# A minibinder for a DUF523 domain-containing protein

The target is a DUF523 domain-containing protein from Desulfovibrionaceae.

Target sequence: MEYVVSACLAGCHCRYDGKTTPDEHVLELVRQGRALPLCPEQLGGLPTPRSPFELLQGCALDRDGNDITPAMLHGVDEAMHLVRLAGCTRAILKSRSPSCGFGIIYDGTFSGIQVAGNGLFADRLHREGVVVESLDASPVD

Starting binder: SRLRAIIDKIDNSGLDYEEFRKEFPRFVPLLRRVAEEHGAMEEYKGYAAQFMAVVEDLSPEGERKMRRIYRKMAAFARRLLQ

Co-folded model of the target and the binder:
């Protein structure tokens, strides 16, 4: 497959709040068999819905103070296994997500402040030479 | 409370900077939650900004600044938890 995509952009209800962020272009890529939809957070065994998390000093910390870094690293490892198996060379990922954000993420203080940086999965994809694109989309039920 | 427990751990454990840096980030989301519950988010955001201005500095001066900011944030937390 040419693309890996955030599963919420493909219409899966996998966001931390249980919502989805479908994008018509991403949906069409999946219909054509050109995109592999996945959610690194769910691959790490996190439930839906779940407490949101932000990245702070290399750790994934949820709003309740739990360190979910091991779950997220496992989920990213599983996601990268599938990306390599499918031969994906491009990615379309949900913007600002601590797993999928590319170029801009939240600063880890839960203050609504954005900083330069990459989500854990986006960063791994970029380091392995996958061309990552970021996509804004509004969540819906 | 979990916030009070983390403050007690940091204050009473004599942590070196590596250990302090592992504990202090866990303090941040708990403080944010308490600040929100007490209508004190503007003061919290001020401390969060000070924390973020120095968090990348691993030098001894960075440690001094981080411990100073921790003490301000812990005092703020204690006022809210009275």
């Amino acid at each position: 497959m040419e693309y890996v995509v955030s599963a919420c952009l493909a219409g899966c209800h996998c966001r931390y709040d249980g919502k989805t962020t479908p994008d018509e272009h991403v949906l069409e890529l999946v219909r054509q068999g050109r995109a592999l939809p996945l959610c690194p957070e769910q691959l790490g065994g996190l439930p839906t819905p779940r407490s949101p998390f932000e990245l702070l000093q290399g750790c994934a910390l949820d709003r309740d103070g739990n360190d979910i870094t091991p779950a997220m690293l496992h989920g990213v490892d599983e996601a990268m296994h599938l990306v390599r198996l499918a031969g994906c060379t491009r990615a379309i990922l949900k913007s600002r997500s601590p797993s999928c954000g590319f170029g801009i993420i939240y600063d880890g203080t839960f203050s609504g402040i954005q900083v330069a940086g990459n989500g854990l999965f986006a960063d791994r994809l970029h380091r392995e030479g996958v061309v990552v694109e970021s996509l804004d989309a509004s969540p819906v039920d | 409370s979990r916030l009070r427990a983390i403050i007690d751990k940091i204050d009473n454990s004599g942590l070196d900077y590596e250990e302090f840096r592992k504990e202090f980030p866990r303090f941040v989301p708990l403080l944010r939650r308490v600040a929100e519950e007490h209508g004190a988010m503007e003061e919290y955001k001020g401390y969060a900004a000070q924390f973020m201005a120095v968090v990348e500095d691993l030098s001894p001066e960075g440690e001094r600044k981080m411990r100073r900011i921790y003490r301000k944030m812990a005092a703020f937390a204690r006022r809210l938890l009275q």

Nothing here was measured: every structure and every effect on binding is a computed prediction.

## Helices 2 and 3 and the target's loops

What happens if binder helix 2 takes the mutation L30->T? Predicted affinity is lower than for the starting design, our baseline. L30 rests against target G65, and with threonine the model cannot place the binder reliably. Glycine leaves its backbone open to a nonpolar neighbor, which a short, polar threonine probably covers less well.

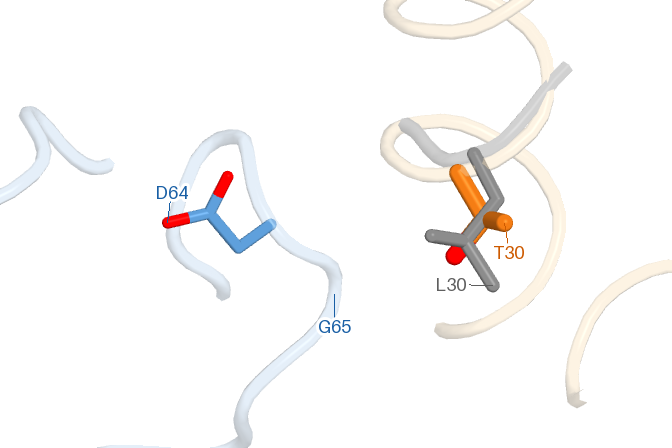
L30->T beside target D64 and G65, with the old side chain in gray, the new one in orange and target residues in blue. Here and below, any dashes link polar atoms that lie close in one sampled model; the description keeps to bonds found in a majority of the models.

How about Y44->A, in helix 3? This is predicted to destabilize the complex severely. Y44 hydrogen-bonds to the backbone of target T109, which alanine's methyl group cannot do, and the binding mode becomes uncertain. That bond, or the ring that positions it, seems to be an anchor.

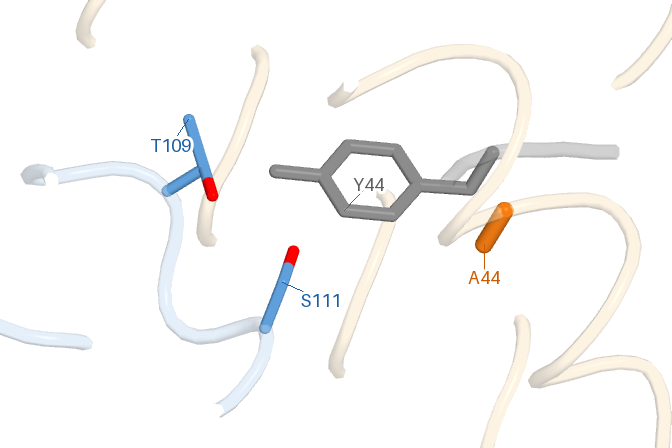
Y44->A with target T109 and S111.

What does the pair K45->E/E56->V do? By the model, this design is far less likely to bind. In the baseline, K45 lies against target S111, while binder E56, in a loop, has no lasting target contact. The variant has no dependable placement, and we cannot divide the blame between the charge reversal and the loop mutation.

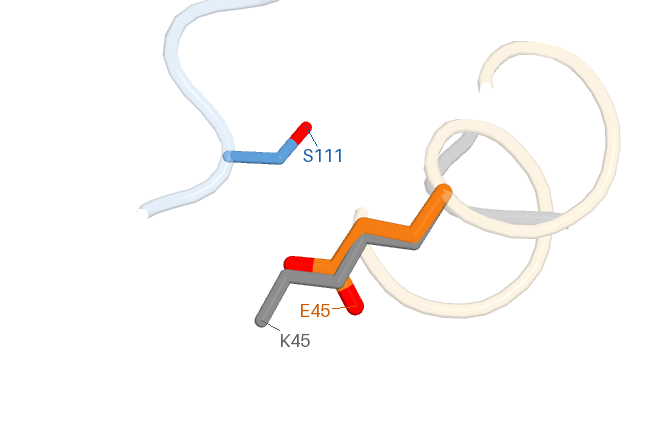
K45->E near target S111, with the variant laid onto the earlier design's pose.

## Helix 1, helix 2 and the binder's loop

Does R2->F, at the start of helix 1, make a difference? It is expected to reduce affinity. R2 hydrogen-bonds to the backbone of target D64, and with phenylalanine the model is unsure where the binder sits. This acidic target loop plausibly prefers a positive hydrogen-bond donor to a nonpolar ring.

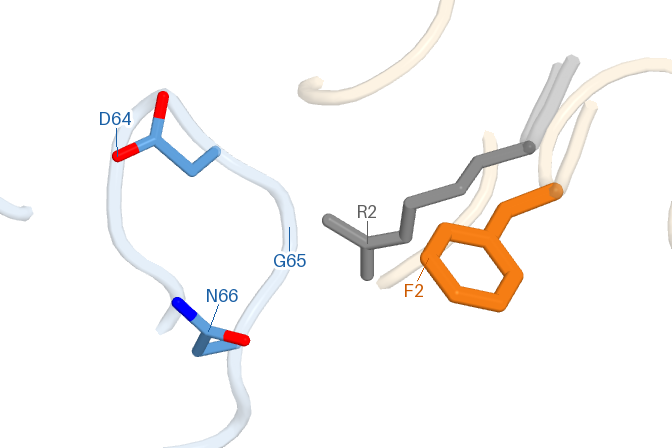
R2->F with target D64, G65 and N66.

What if the binder's loop changes alone, through E56->M? Predicted affinity is much lower. No convincing complex emerges, although E56 has no steady partner on the target, so the contacts do not explain the loss. It does warn us that the earlier pair's result need not have come from K45->E.

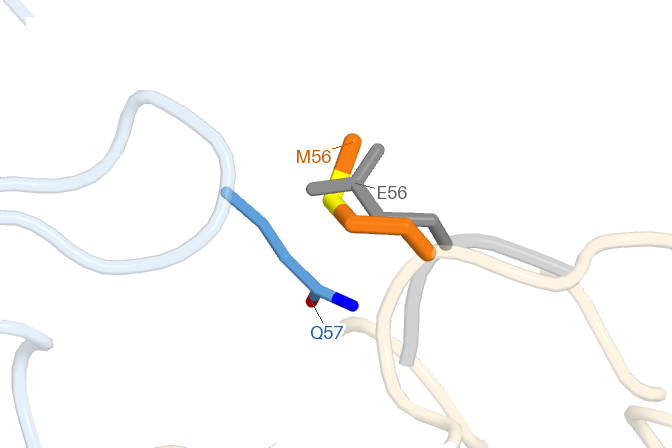
E56->M near target Q57.

And R26->G, back in helix 2? The mutation is predicted to destabilize the complex. R26 forms a salt bridge with target D67, and the glycine variant finds no trustworthy pose. Glycine both removes the side chain and tends to loosen helices, and either could matter.

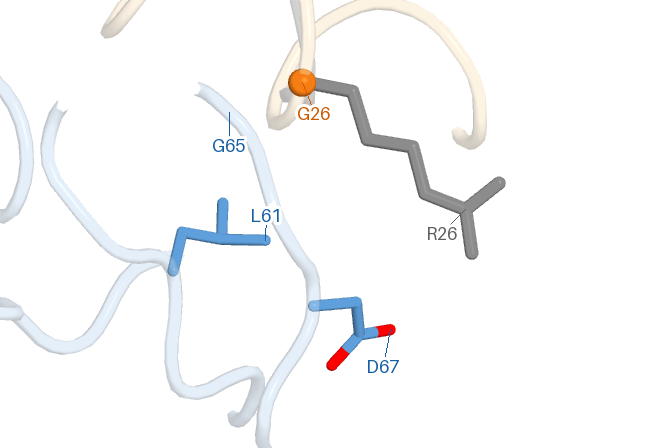
R26->G with target L61, G65 and D67.

How does P29->K/E56->I fare? It is expected to reduce affinity sharply. P29 nestles among target R63, G65 and F110, but the variant's position is unresolved. Lysine could be unwelcome beside that arginine, yet a nonpolar replacement for binder E56 has already done comparable damage alone, so we cannot pin this on lysine.

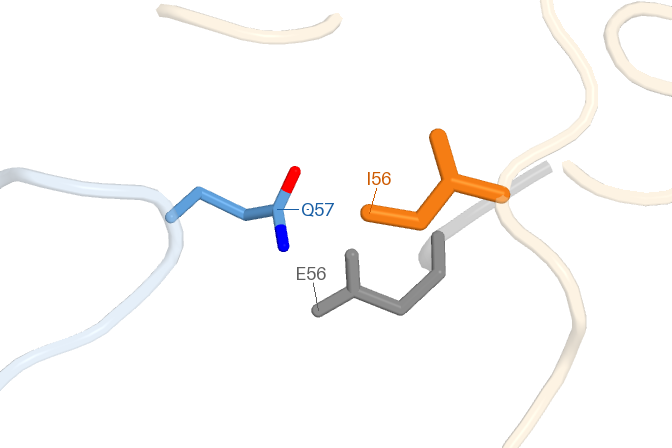
E56->I near target Q57, with the variant laid onto the earlier design's pose.

What do we get from K22->F, in helix 2? Predicted affinity is higher, and this design becomes the baseline. Neither lysine nor phenylalanine keeps steady contact with the target, but nearby binder P25 now touches target Q57. The benefit may be indirect, through how helix 2 settles.

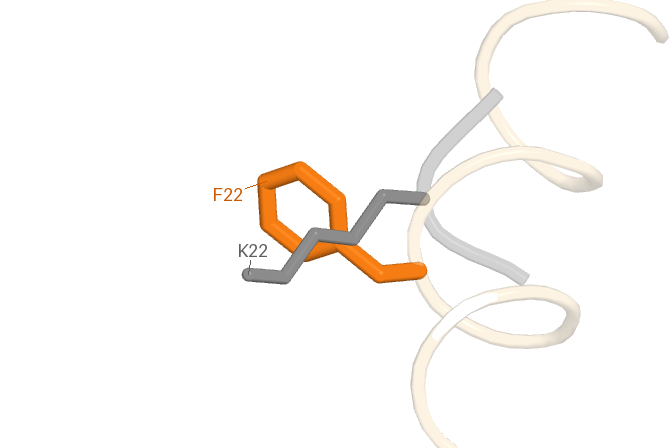
K22->F, with no target residue close enough to be drawn.

## Around target Q57 and R63

Now that F22 is in place, what does V55->Y do at the end of helix 3? The design is much less likely to bind, by the model. V55 leans on target Q57, and with tyrosine the docking becomes uncertain. The larger ring may be hard to accommodate among the binder's present side chains.

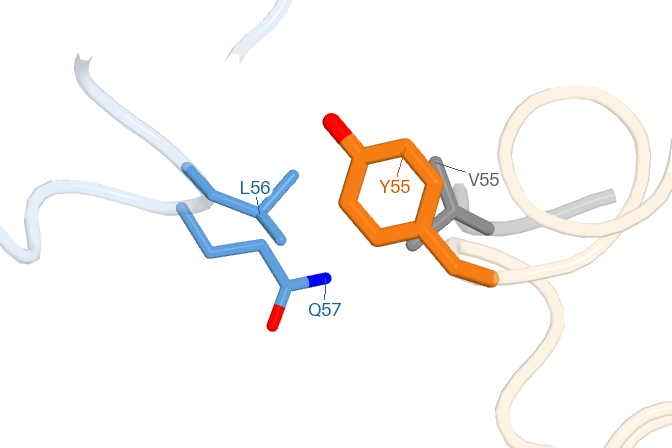
V55->Y with target L56 and Q57.

What follows from R32->Q, in helix 2? It is predicted to destabilize the complex greatly. R32 sits close to target R63, a like charge, but also lies against target F110 and hydrogen-bonds to its backbone. Glutamine keeps the packing and bonds to R63 instead. Binder E36 gains a salt bridge to R63 and L30 reaches target D64, while R2 and P29 lose their contacts with target G65.

Relieving the repulsion looks attractive on paper. The result suggests that the backbone bond to F110, and the alignment that goes with it, are worth more.

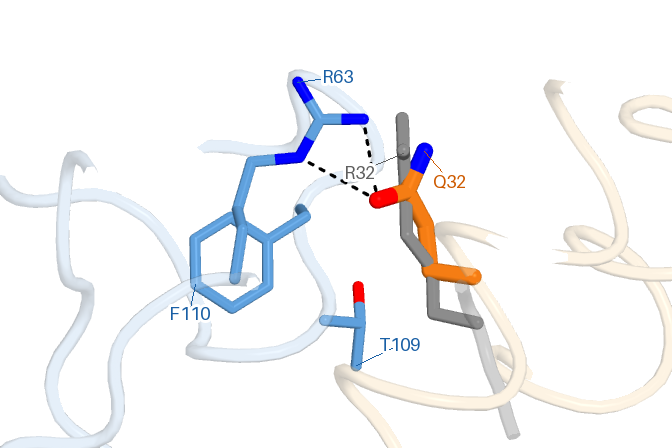
R32->Q with target R63, T109 and F110.

What about its neighbor, with R33->H? Predicted affinity is far lower here too. In this baseline R33 only grazes target R63 and D64, and histidine only brushes R63. Such faint contacts hardly explain so large a loss, though R33 forms a salt bridge with D64 in the starting design, and the shorter, mostly neutral histidine may forfeit that attraction.

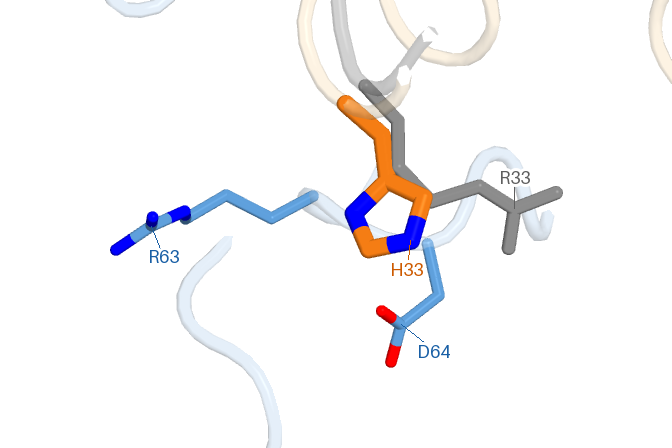
R33->H with target R63 and D64.

Where does P29->V take us? It is expected to enhance affinity, and it joins F22 in the baseline. Proline here contacts target L61, G65 and F110, and valine keeps the hydrophobic L61 and F110. Binder R26 now lies along L61, while V28 leaves target T109 and L30 leaves G65. Valine may suit this nonpolar patch while restoring the backbone NH that proline denies a helix.

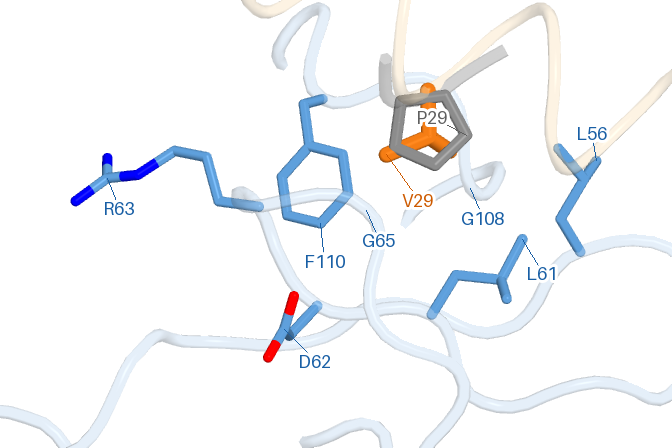
P29->V with target L56, L61, R63, G65 and F110.

## An outer binder loop and the target's strands

Does G14->E, in the loop after helix 1, matter? Predicted affinity is essentially unchanged, so the baseline stays. Neither residue holds on to the target, which fits a position away from the interface.

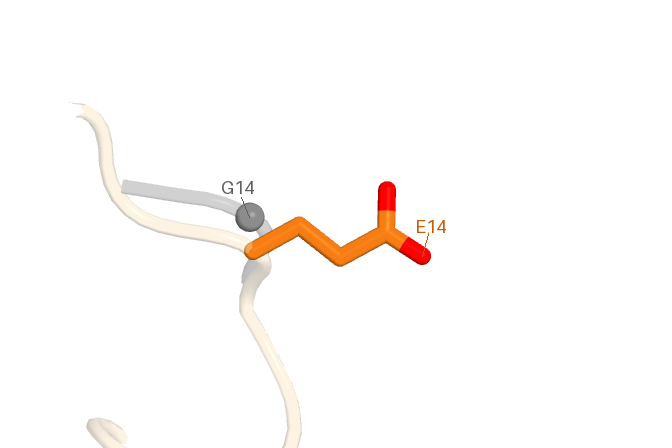
G14->E, with no target residue near enough to be drawn.

What do two tyrosines, P25->Y/V55->Y, bring? By the model, the design is about as likely to bind as the baseline, and it is not kept. P25 touches target L56 and Q57, whereas Y25 spreads across L56, C59, L61 and G108 and hydrogen-bonds to the G108 backbone. Y55 adds target L56 to valine's contact with Q57, and binder F22 reaches target C59, L61 and D67.

Against that, binder R2 loses its bond to target G65, R21 its bond to Q57, and R26 its salt bridge to D67. The gains and losses may simply cancel.

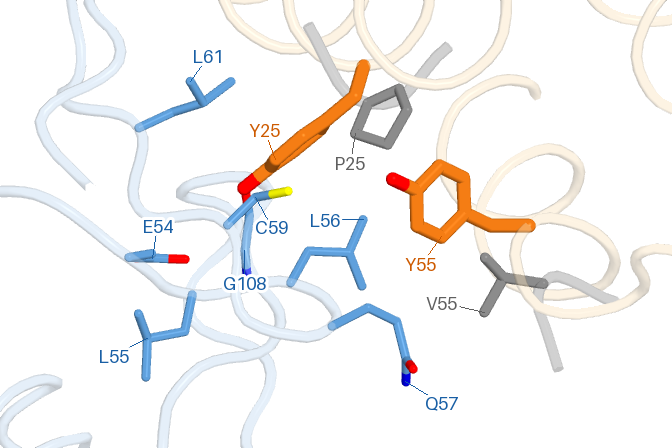
P25->Y/V55->Y with target L56, Q57, C59, L61 and G108.

What does V55->Y do alone on this same baseline? It is expected to reduce affinity. Tyrosine meets only target Q57, just as valine does, so its bulk finds no new partner. Since the double mutant breaks even, P25->Y appears to offset the cost.

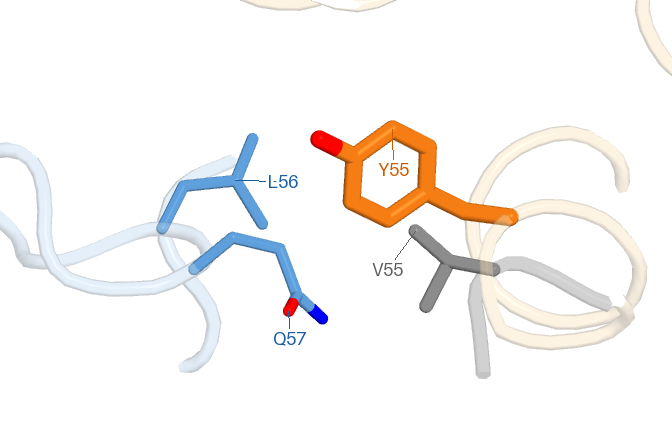
V55->Y beside target L56 and Q57.

And the combination P25->Y/M52->V? It is predicted to stabilize the complex, and both mutations enter the baseline. Y25 again covers target L56, C59, L61 and G108 and bonds to the G108 backbone. In helix 3, M52 contacts target L56 and T109, while the smaller valine touches D107 instead.

Binder F22 reaches target C59 and D67. R26 trades its D67 salt bridge for a bond to the G65 backbone, which R2 gives up. Tyrosine looks well matched to a nonpolar surface edged by a free backbone group, but this design does not separate the two mutations.

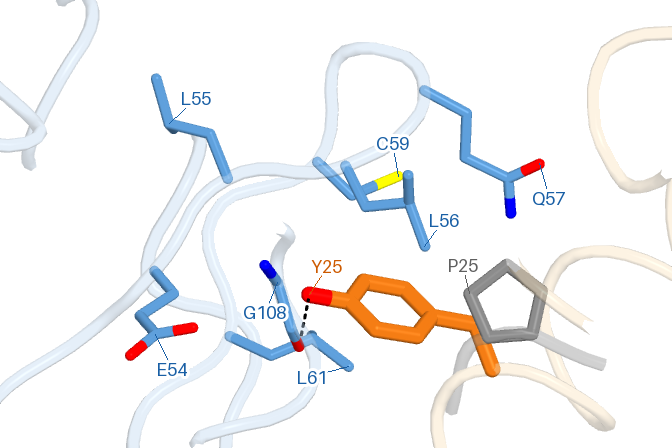
P25->Y with target L56, Q57, C59, L61 and G108.

With Y25 and V52 present, what does V55->Y do? Predicted affinity is higher, and the mutation is carried forward. V55 now touches target L56, while tyrosine spans both L56 and Q57. Binder E56 gains a hydrogen bond to Q57 as R21 loses its own, and V52 parts from target D107.

This design differs from the earlier one with both tyrosines only by M52->V, so that mutation helps in their company. Perhaps shortening residue 52, about a helical turn away, makes room for Y55 to settle over target L56.

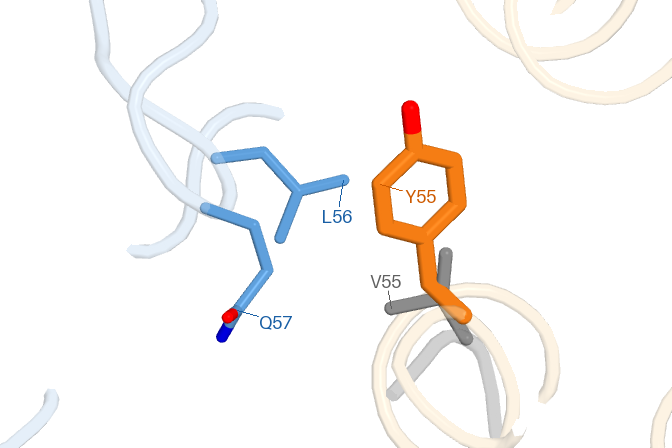
V55->Y against target L56 and Q57.

## What this target wants

The best design carries K22->F/P25->Y/P29->V/M52->V/V55->Y. Its predicted affinity is far higher than the starting design's, and its interface is modelled with confidence.

Final binder: SRLRAIIDKIDNSGLDYEEFRFEFYRFVVLLRRVAEEHGAMEEYKGYAAQFVAVYEDLSPEGERKMRRIYRKMAAFARRLLQ

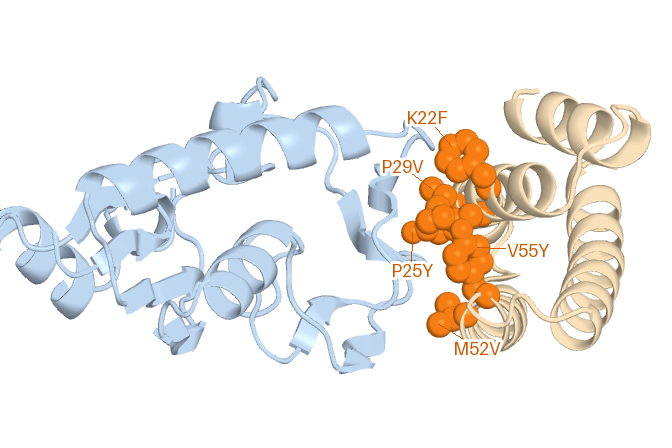
The whole final complex, with the target in pale blue, the binder in pale orange and side chains that differ from the start as orange spheres.

The predictions favor aromatic and nonpolar cover for target L56, C59, L61 and F110, supplied by binder F22, Y25, V29, F51 and Y55. Tyrosine at 55 is favored only alongside Y25 and the small V52.

Around that core, they favor side chains that can hydrogen-bond to the target's loop backbone: binder R2 to D64, Y25 to G108, R26 to G65, R32 to F110, Y44 to T109 and K45 to S111, though K45 is never tested alone. Binder R33 pairs with the acidic target D64, and binder E56 bonds to target Q57.

They argue against replacing those arginines with neutral residues, even beside a like charge, and against trimming Y44, putting threonine at 30 or making binder position 56 nonpolar. They also caution against judging a bulky side chain apart from its neighbors, since the same tyrosine can lower or raise predicted affinity depending on what surrounds it.